# Changing a minibinder against L-2-amino-thiazoline-4-carboxylic acid hydrolase

A phenylalanine near the N-terminus marks this site on L-2-amino-thiazoline-4-carboxylic acid hydrolase from unclassified Lachnospiraceae. It heads a largely nonpolar helix, with lysines and arginines nearby. Every structure and binding effect here was predicted, and none was measured.

Target: MRYGFMGVAMPLVMDKAVYAFLKDYGIEVTAGLKKKIRKEYKEIVGRTQALGKGNSLTKILYIGCYLITFHKAAPDIIDEKCFEGLVRFLCDEMVRRQKEDESAFSEKNIRTREEAAGKSQTSSYEMDWKSTFRRIDKDNYEFTYTKCGLCELGKRENCFHLIKYLCMTDFISFDKGGAKLVRNHTLANGDDYCDFHVSRKKK

Starting binder, 79 residues: GKVSKEELKKFAKENLKATIKAMINMFGDDDSDLYDFLKELSGDGFLKKLDDVLALDDEDYIEESVLEDLKEEVEKAKQ

This is the structural model for those sequences.
Amino acid sequence: MRYGFMGVAMPLVMDKAVYAFLKDYGIEVTAGLKKKIRKEYKEIVGRTQALGKGNSLTKILYIGCYLITFHKAAPDIIDEKCFEGLVRFLCDEMVRRQKEDESAFSEKNIRTREEAAGKSQTSSYEMDWKSTFRRIDKDNYEFTYTKCGLCELGKRENCFHLIKYLCMTDFISFDKGGAKLVRNHTLANGDDYCDFHVSRKKK
Amino acid sequence: GKVSKEELKKFAKENLKATIKAMINMFGDDDSDLYDFLKELSGDGFLKKLDDVLALDDEDYIEESVLEDLKEEVEKAKQ
């Protein structure tokens, strides 16, 4: 992917929270470490193949590149346990910062998911998600991934074992969107698919 | 190609409101808790944060695609 404004936007949004976490974890956060992490981040973005113009999942690849960078740049210091802690901390910040709404069941967002699933069937982009979508009724829908760009990123960057932690954010996103997510399988855990069963929350 | 960090910062300063709106549009799909983020991005706070982020690059230059993308996103935000 090109290192564009989306590339710069990730550290603008996240650097303060991430480096505060690393300091609180007991890591010596020097200017040298920060510069090393920035260099690794730009290199990972450069190696990551693009999803094509207008694909809304492109920001998810930049988030993935940004987060795995911390482990990749300093694996002995920012190990798997530290990385899990970082992702859990960011999840807690998401819960604290975002208000609940009904966006998981907005007609626009459901249509967007259905359209994306259809387009994914003919995508030639190696890093793209591939999904199917099924609406059960007004309060229930399902979608299944057989390809996930974050899992592919993890495989190509030799950090596939970290990707399962990124999957935790899905439960928060659906919960804040007025839904209950049930998911029994993930590509990140070595299954052949990710199964999303989405139900409207009771008032 | 590359552009100077000073050119990028100048553009962001001259288009500050639209740049902040572009950031919101890229990360926000509703108006939930973005106000805490906006407080950190408002006025001199945003320019300070941009300067701090760019200082971690070892050179006075950055990829020209950063400025090209920002110009595009700012134009969308003005519409």

Each design altered the running best, initially the starting binder, and its changes were carried forward only if it took over that role.

## 1. A55Y/D69R

With A55Y/D69R, predicted binding came out much weaker than for the starting binder. Binder Asp69 had formed a salt bridge with target Arg2 and a hydrogen bond to the backbone of target Phe5. Arginine kept neither, plausibly because it reversed the charge and could not accept a hydrogen bond. Binder Tyr55 found no steady partner.

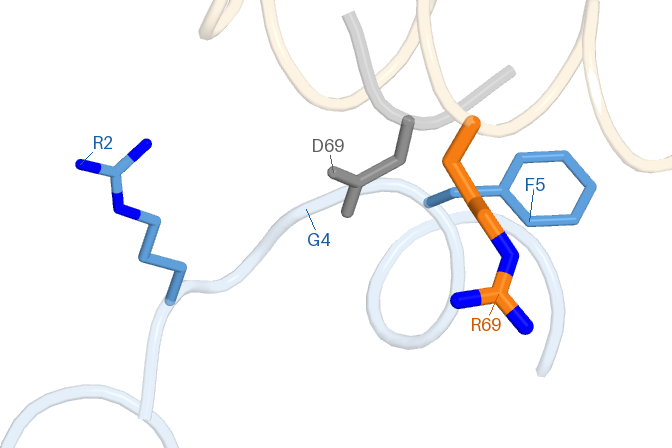
D69R beside target Arg2, Gly4 and Phe5, with the old side chain gray, the new one orange and target residues blue. Here and below, any dashes link polar atoms that lie close in one sampled model; the discussion ignores those that don't recur across predictions.

## 2. I24L/D33F/D36L/K49R

My read on I24L/D33F/D36L/K49R was a probable gain in predicted affinity. In binder helix 3, Phe33 traded aspartate's backbone hydrogen bonds for contact with target Met14 and Ile63, likely burying greasy surface. Binder Arg49 kept lysine's hold on target Leu12, while both new leucines lacked steady contacts. All four changes joined the running best.

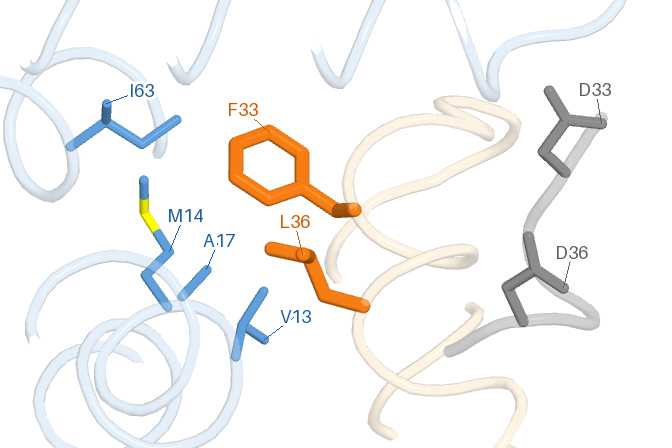
D33F/D36L with target Val13, Met14, Ala17 and Ile63, the old binder laid onto the new pose.

## 3. G45E/L56I

As for G45E/L56I, the binder ended up binding better in the model and became the running best. In its helix 4, Glu45 made a salt bridge to target Lys16 where glycine had offered nothing. Binder Ile56 added target Lys35 to leucine's contacts with Lys34 and Arg38, whose long carbon stems can accommodate a nonpolar neighbor. Either change could have helped.

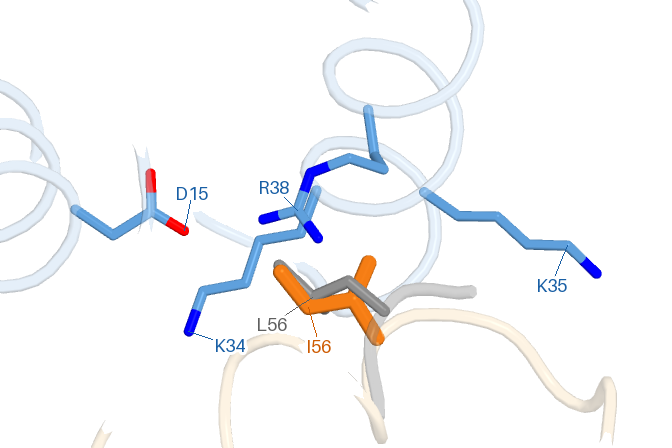
L56I among target Asp15, Lys34, Lys35 and Arg38.

## 4. E45Y/I56Q

With E45Y/I56Q, computed binding fell below the running best. Binder Tyr45 reduced the salt bridge with target Lys16 to a hydrogen bond. Binder Gln56 hydrogen-bonded to target Asp15 and Arg38 but left Lys34 and Lys35. Exposed hydrogen bonds compete with water and may not have repaid those losses.

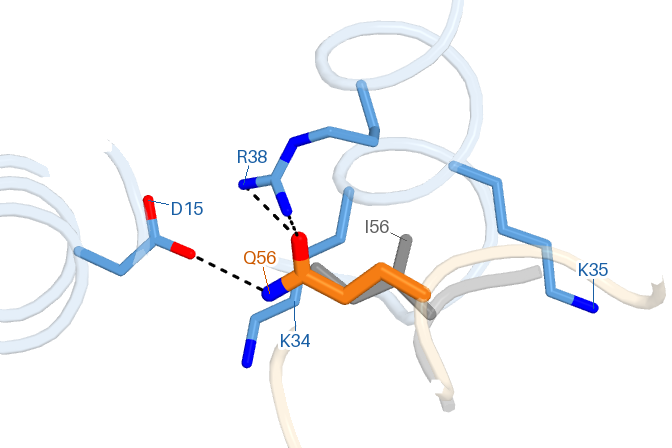
I56Q among target Asp15, Lys34, Lys35 and Arg38.

## 5. F33D/L36I/I56M/L70V

I read F33D/L36I/I56M/L70V as a large loss in predicted affinity. Binder Phe33 had rested against target Met14, Leu90 and Met94, whereas aspartate only grazed Lys59 and Ile60. The other three changes kept most of their contacts, so uncovering that nonpolar patch was the likeliest cause.

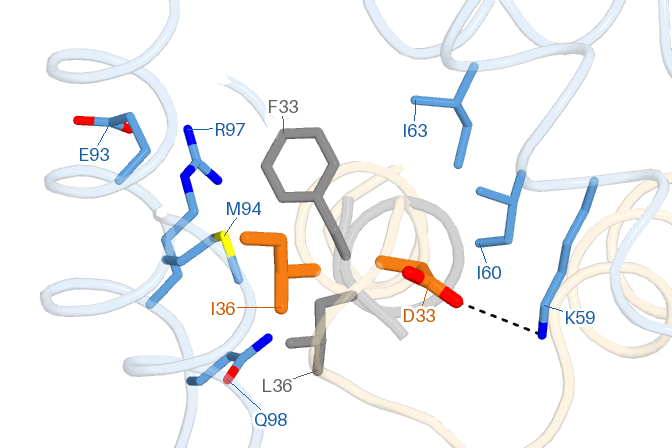
L36I/F33D with target Lys59, Ile60, Ile63, Glu93, Met94, Arg97 and Gln98.

## 6. F37L/E73Y

For F37L/E73Y, modelled binding improved, giving a new running best. In binder helix 5, Tyr73 reached target Phe5, which glutamate had not engaged. Binder Leu37 kept only target Arg97, giving up Val13, Ala17 and Glu93. The aromatic pairing may have outweighed that retreat, though neither change was tried alone.

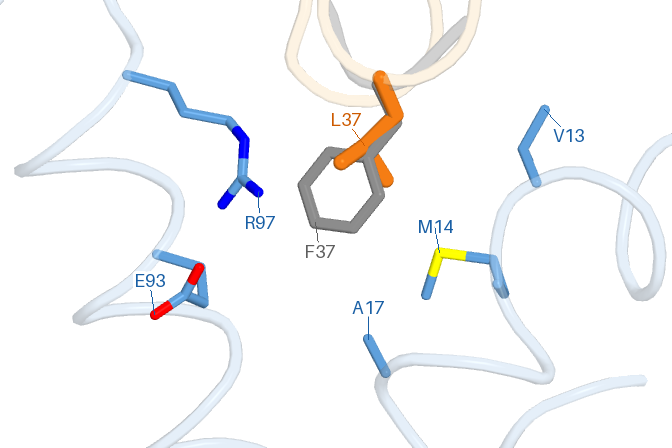
F37L with target Val13, Met14, Ala17, Glu93 and Arg97.

## 7. L38V/I56L

With L38V/I56L, predicted binding came out about equal to the running best, which stayed in place. Binder Val38 drew back from target Val13, and binder Leu56 lost target Lys35 but retained Lys34 and Arg38. Both positions apparently tolerated a similar nonpolar side chain.

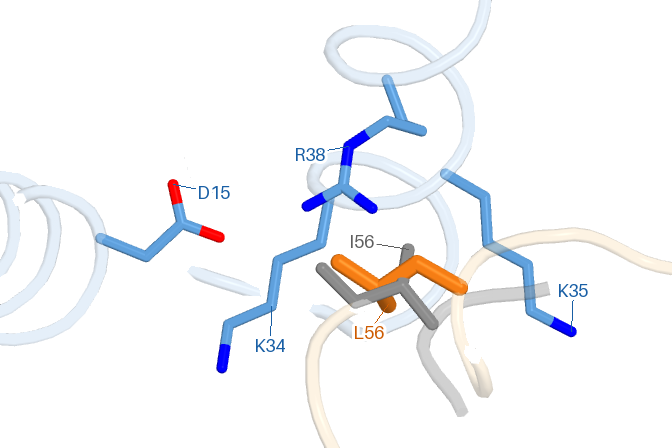
I56L among target Asp15, Lys34, Lys35 and Arg38.

## 8. M23E/E40Q/I62A/E68S

My read on M23E/E40Q/I62A/E68S was a steep drop in computed affinity. In binder helix 2, Glu23 lost methionine's contact with target Ala9 and put a charge against Phe5, probably a costly burial. Binder Gln40 and Ser68 gave up salt bridges to target Arg97 and Arg2 respectively, and binder Ala62 lost only marginal contacts.

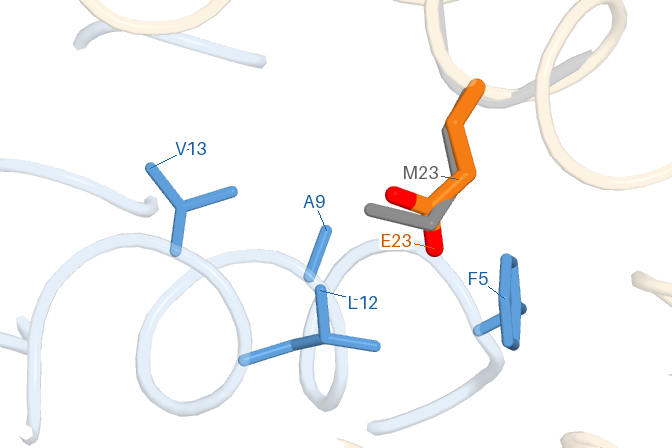
M23E beside target Phe5, Ala9, Leu12 and Val13.

## 9. F33V/E68R

As for F33V/E68R, the binder was predicted to bind about as well as before, leaving the running best unchanged. Binder Val33 touched target Met14 and Met94 in place of phenylalanine's Glu93, Met94 and Arg97, suggesting that a ring was optional. Binder Arg68 turned a salt bridge with target Arg2 into a like-charge encounter at no evident net cost.

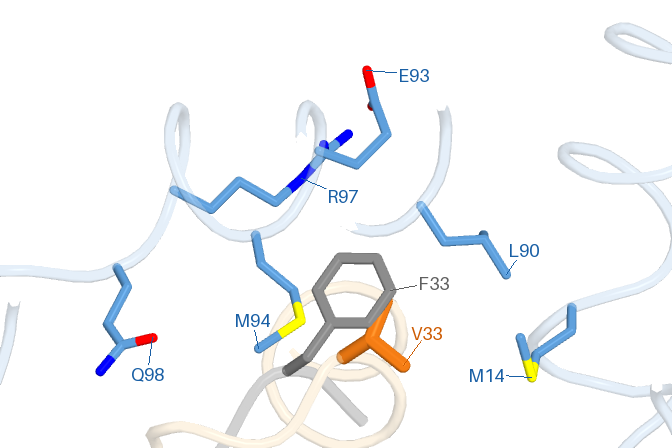
F33V with target Met14, Leu90, Glu93, Met94, Arg97 and Gln98.

## 10. E40G/R49L

With E40G/R49L, modelled binding came out weaker than for the running best. Binder Gly40 lost all contact with target Arg97, and glycine also tends to destabilize helices. Binder Arg49 had hydrogen-bonded to the backbone of target Leu12 and Val13, while leucine merely brushed Leu12. The two effects could not be separated.

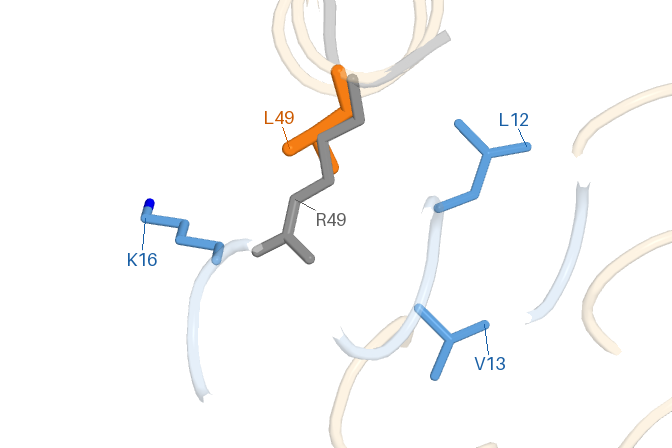
R49L beside target Leu12, Val13 and Lys16.

## 11. E63R/L70R

I read E63R/L70R as a large loss in expected affinity. Binder Glu63 had paired with target Lys42, and binder Leu70 had lain against target Phe5. Neither arginine found a partner, and the binder's grip on target Tyr3 and Gly4 loosened. Positive charge probably suited neither the lysine nor the ring's nonpolar surroundings.

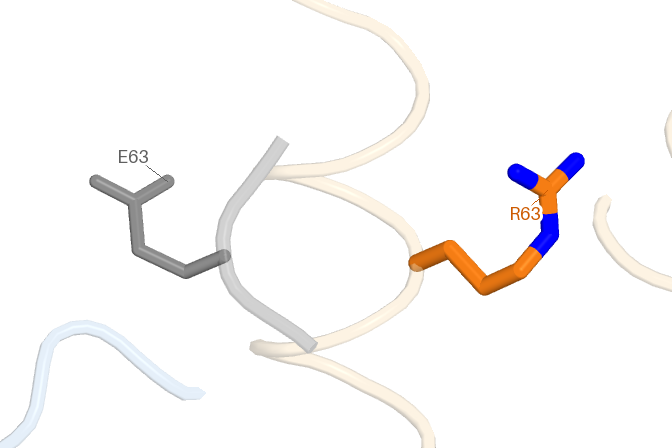
E63R, the old binder laid onto the new pose, with no target residue close enough to draw.

## 12. F33R/L34K/L38A/R49M

For F33R/L34K/L38A/R49M, predicted binding worsened. The pose shifted: binder Arg33 made no steady contact, and binder Lys34 abandoned leucine's place against target Met10, Met14 and Ile63 for a salt bridge with Asp101. Binder Ala38 moved from target Val13 to Arg97, and binder Met49 kept only target Leu12. The new charges may have driven helix 3 off its nonpolar patch.

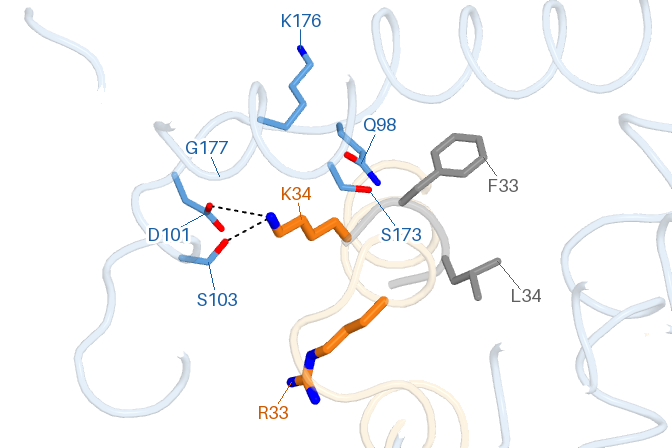
L34K/F33R with target Gln98, Asp101, Ser103, Ser173, Lys176 and Gly177, the old binder laid onto the new pose.

## 13. L50Y/V66L

With L50Y/V66L, computed binding came out far weaker than for the running best. The model could not place the binder reliably. Binder Leu50 had touched target Leu12, and binder Val66 had nestled among target Tyr3, Gly4, Phe5 and Val8. Larger side chains may have overfilled either space.

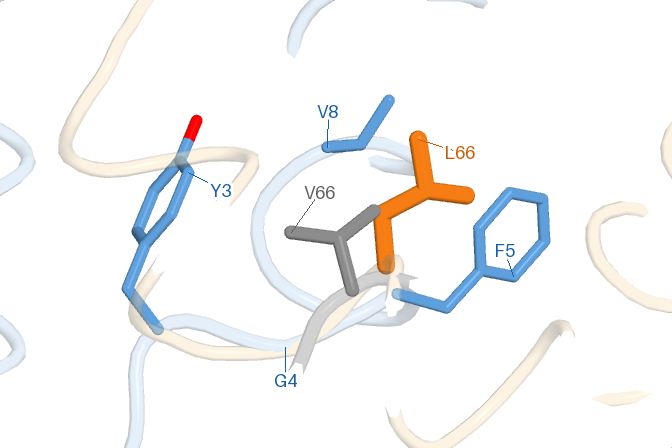
V66L with target Tyr3, Gly4, Phe5 and Val8, the variant laid onto the earlier design's pose.

## 14. M23Y/F33M/R49L/D69S

My read on M23Y/F33M/R49L/D69S was probably no real difference in predicted affinity, so the running best stood. Binder Tyr23 extended methionine's reach to target Leu12 and Val13, and binder Met33 kept target Met94. Binder Leu49 lost arginine's hydrogen bonds. Binder Ser69 gave up the salt bridge to target Arg2 but preserved the bond to Phe5's backbone. Gains and losses may have cancelled.

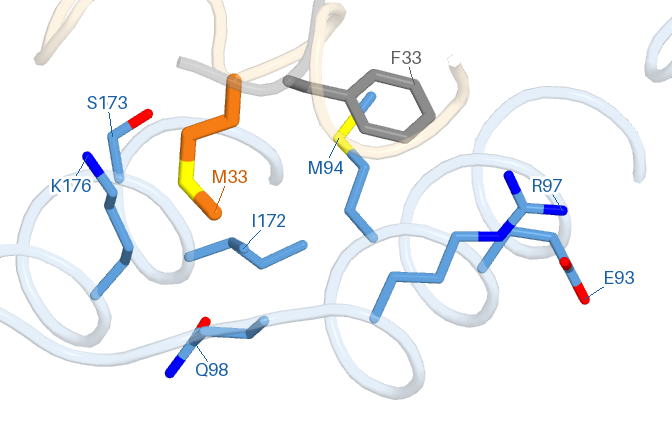
F33M with target Glu93, Met94, Arg97, Gln98, Ile172, Ser173 and Lys176.

## 15. F33L/L34Q/I56L/S65V

As for F33L/L34Q/I56L/S65V, the binder ended up binding much worse in the model. No reliable pose emerged. Binder position 56 had already tolerated leucine, and 33 had accepted other nonpolar residues. Suspicion therefore fell on binder Gln34, polar where leucine had met target methionines, and binder Val65, lacking serine's hydroxyl for the backbone of target Tyr3.

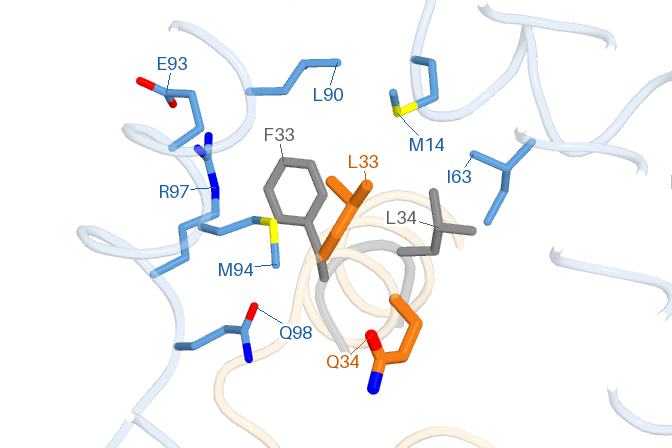
F33L/L34Q with target Met14, Ile63, Leu90, Glu93, Met94, Arg97 and Gln98, the variant laid onto the earlier design's pose.

## 16. L38P/I62V

With L38P/I62V, predicted binding was weaker than for the running best. Binder Pro38 left target Val13 and only skimmed Arg97, while binder Val62 lost faint contacts. Since valine at 38 had also withdrawn without evident cost, proline's distortion of helix 3 seemed the better explanation.

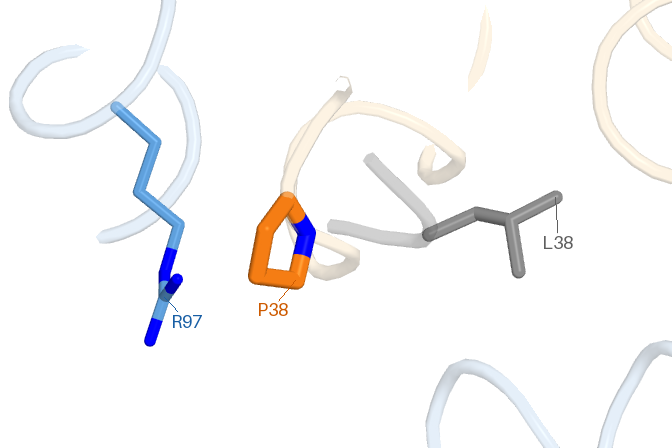
L38P near target Arg97, the old binder laid onto the new pose.

## 17. T19N/D69T

I read T19N/D69T as a large fall in computed affinity. Binder Thr69 still touched target Phe5 but lost both the bond to its backbone and the salt bridge to Arg2. Serine had kept that bond, so threonine's branch perhaps spoiled the geometry. Binder Asn19 lost only a faint touch on target Phe5, though it could have affected the fold.

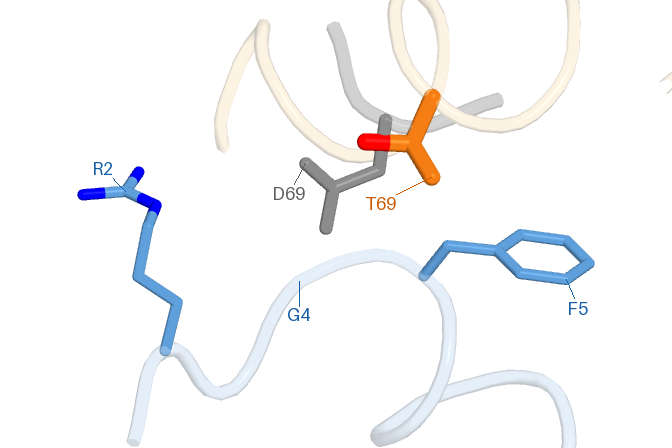
D69T beside target Arg2, Gly4 and Phe5.

## 18. I56E/S65I

For I56E/S65I, modelled binding was far worse. The pose shifted, and binder Glu56 found no partner despite the target's Lys34, Lys35 and Arg38, which isoleucine had contacted. Binder Ile65 lost serine's hydrogen bond to the backbone of target Tyr3. Either loss could have unseated the binder.

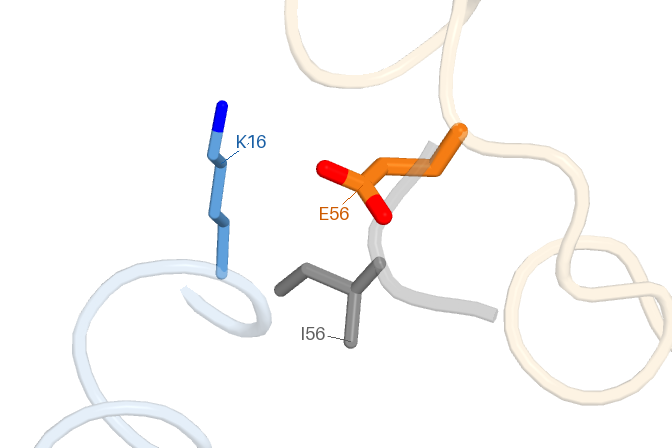
I56E with target Lys16, the old binder laid onto the new pose.

## What the predictions favor

Design 6 was the overall best, with a confidently modelled interface and far stronger predicted binding than the start. It carried I24L/D33F/D36L/F37L/G45E/K49R/L56I/E73Y, although Leu24 and Glu45 had no steady target contact in the final model.

Final binder: GKVSKEELKKFAKENLKATIKAMLNMFGDDDSFLYLLLKELSGDEFLKRLDDVLAIDDEDYIEESVLEDLKEYVEKAKQ

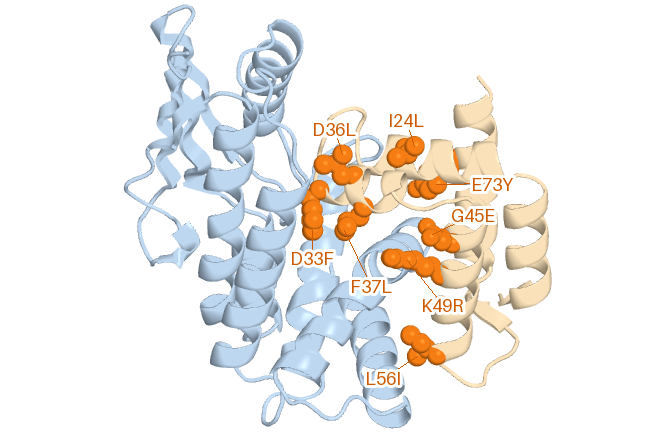
The final complex, target pale blue and binder pale orange, with side chains that differ from the start as orange spheres.

The predictions favored nonpolar cover for the target's first helix: binder Met23, Met26, Val66, Leu70 and Tyr73 around Phe5, binder Phe27 over Ala9 and Val13, and binder Phe46, Leu50 and Val53 at Leu12. They also favored small hydrogen-bonding side chains at binder 65 and 69, positioned to meet the backbone of target Tyr3 and Phe5.

Binder 33 and 34 did best as nonpolar residues facing target Met10, Met14, Ile63 and Met94, with phenylalanine, valine or methionine acceptable at 33. Isoleucine or leucine suited binder 56 despite its basic surroundings. Acidic residues at binder 40, 58 and 63 complemented target Arg97, Lys35 and Lys42, though peripheral salt bridges, such as that of binder Glu68, sometimes appeared expendable.

Because changes always came in groups, individual blame remains an inference. With that caution, the predictions argued against charge at binder 23, 33, 34, 56 or 70, arginine at 63 or 69, extra bulk at 50 or 66, β-branched residues at 65 or 69, and proline or glycine in helix 3.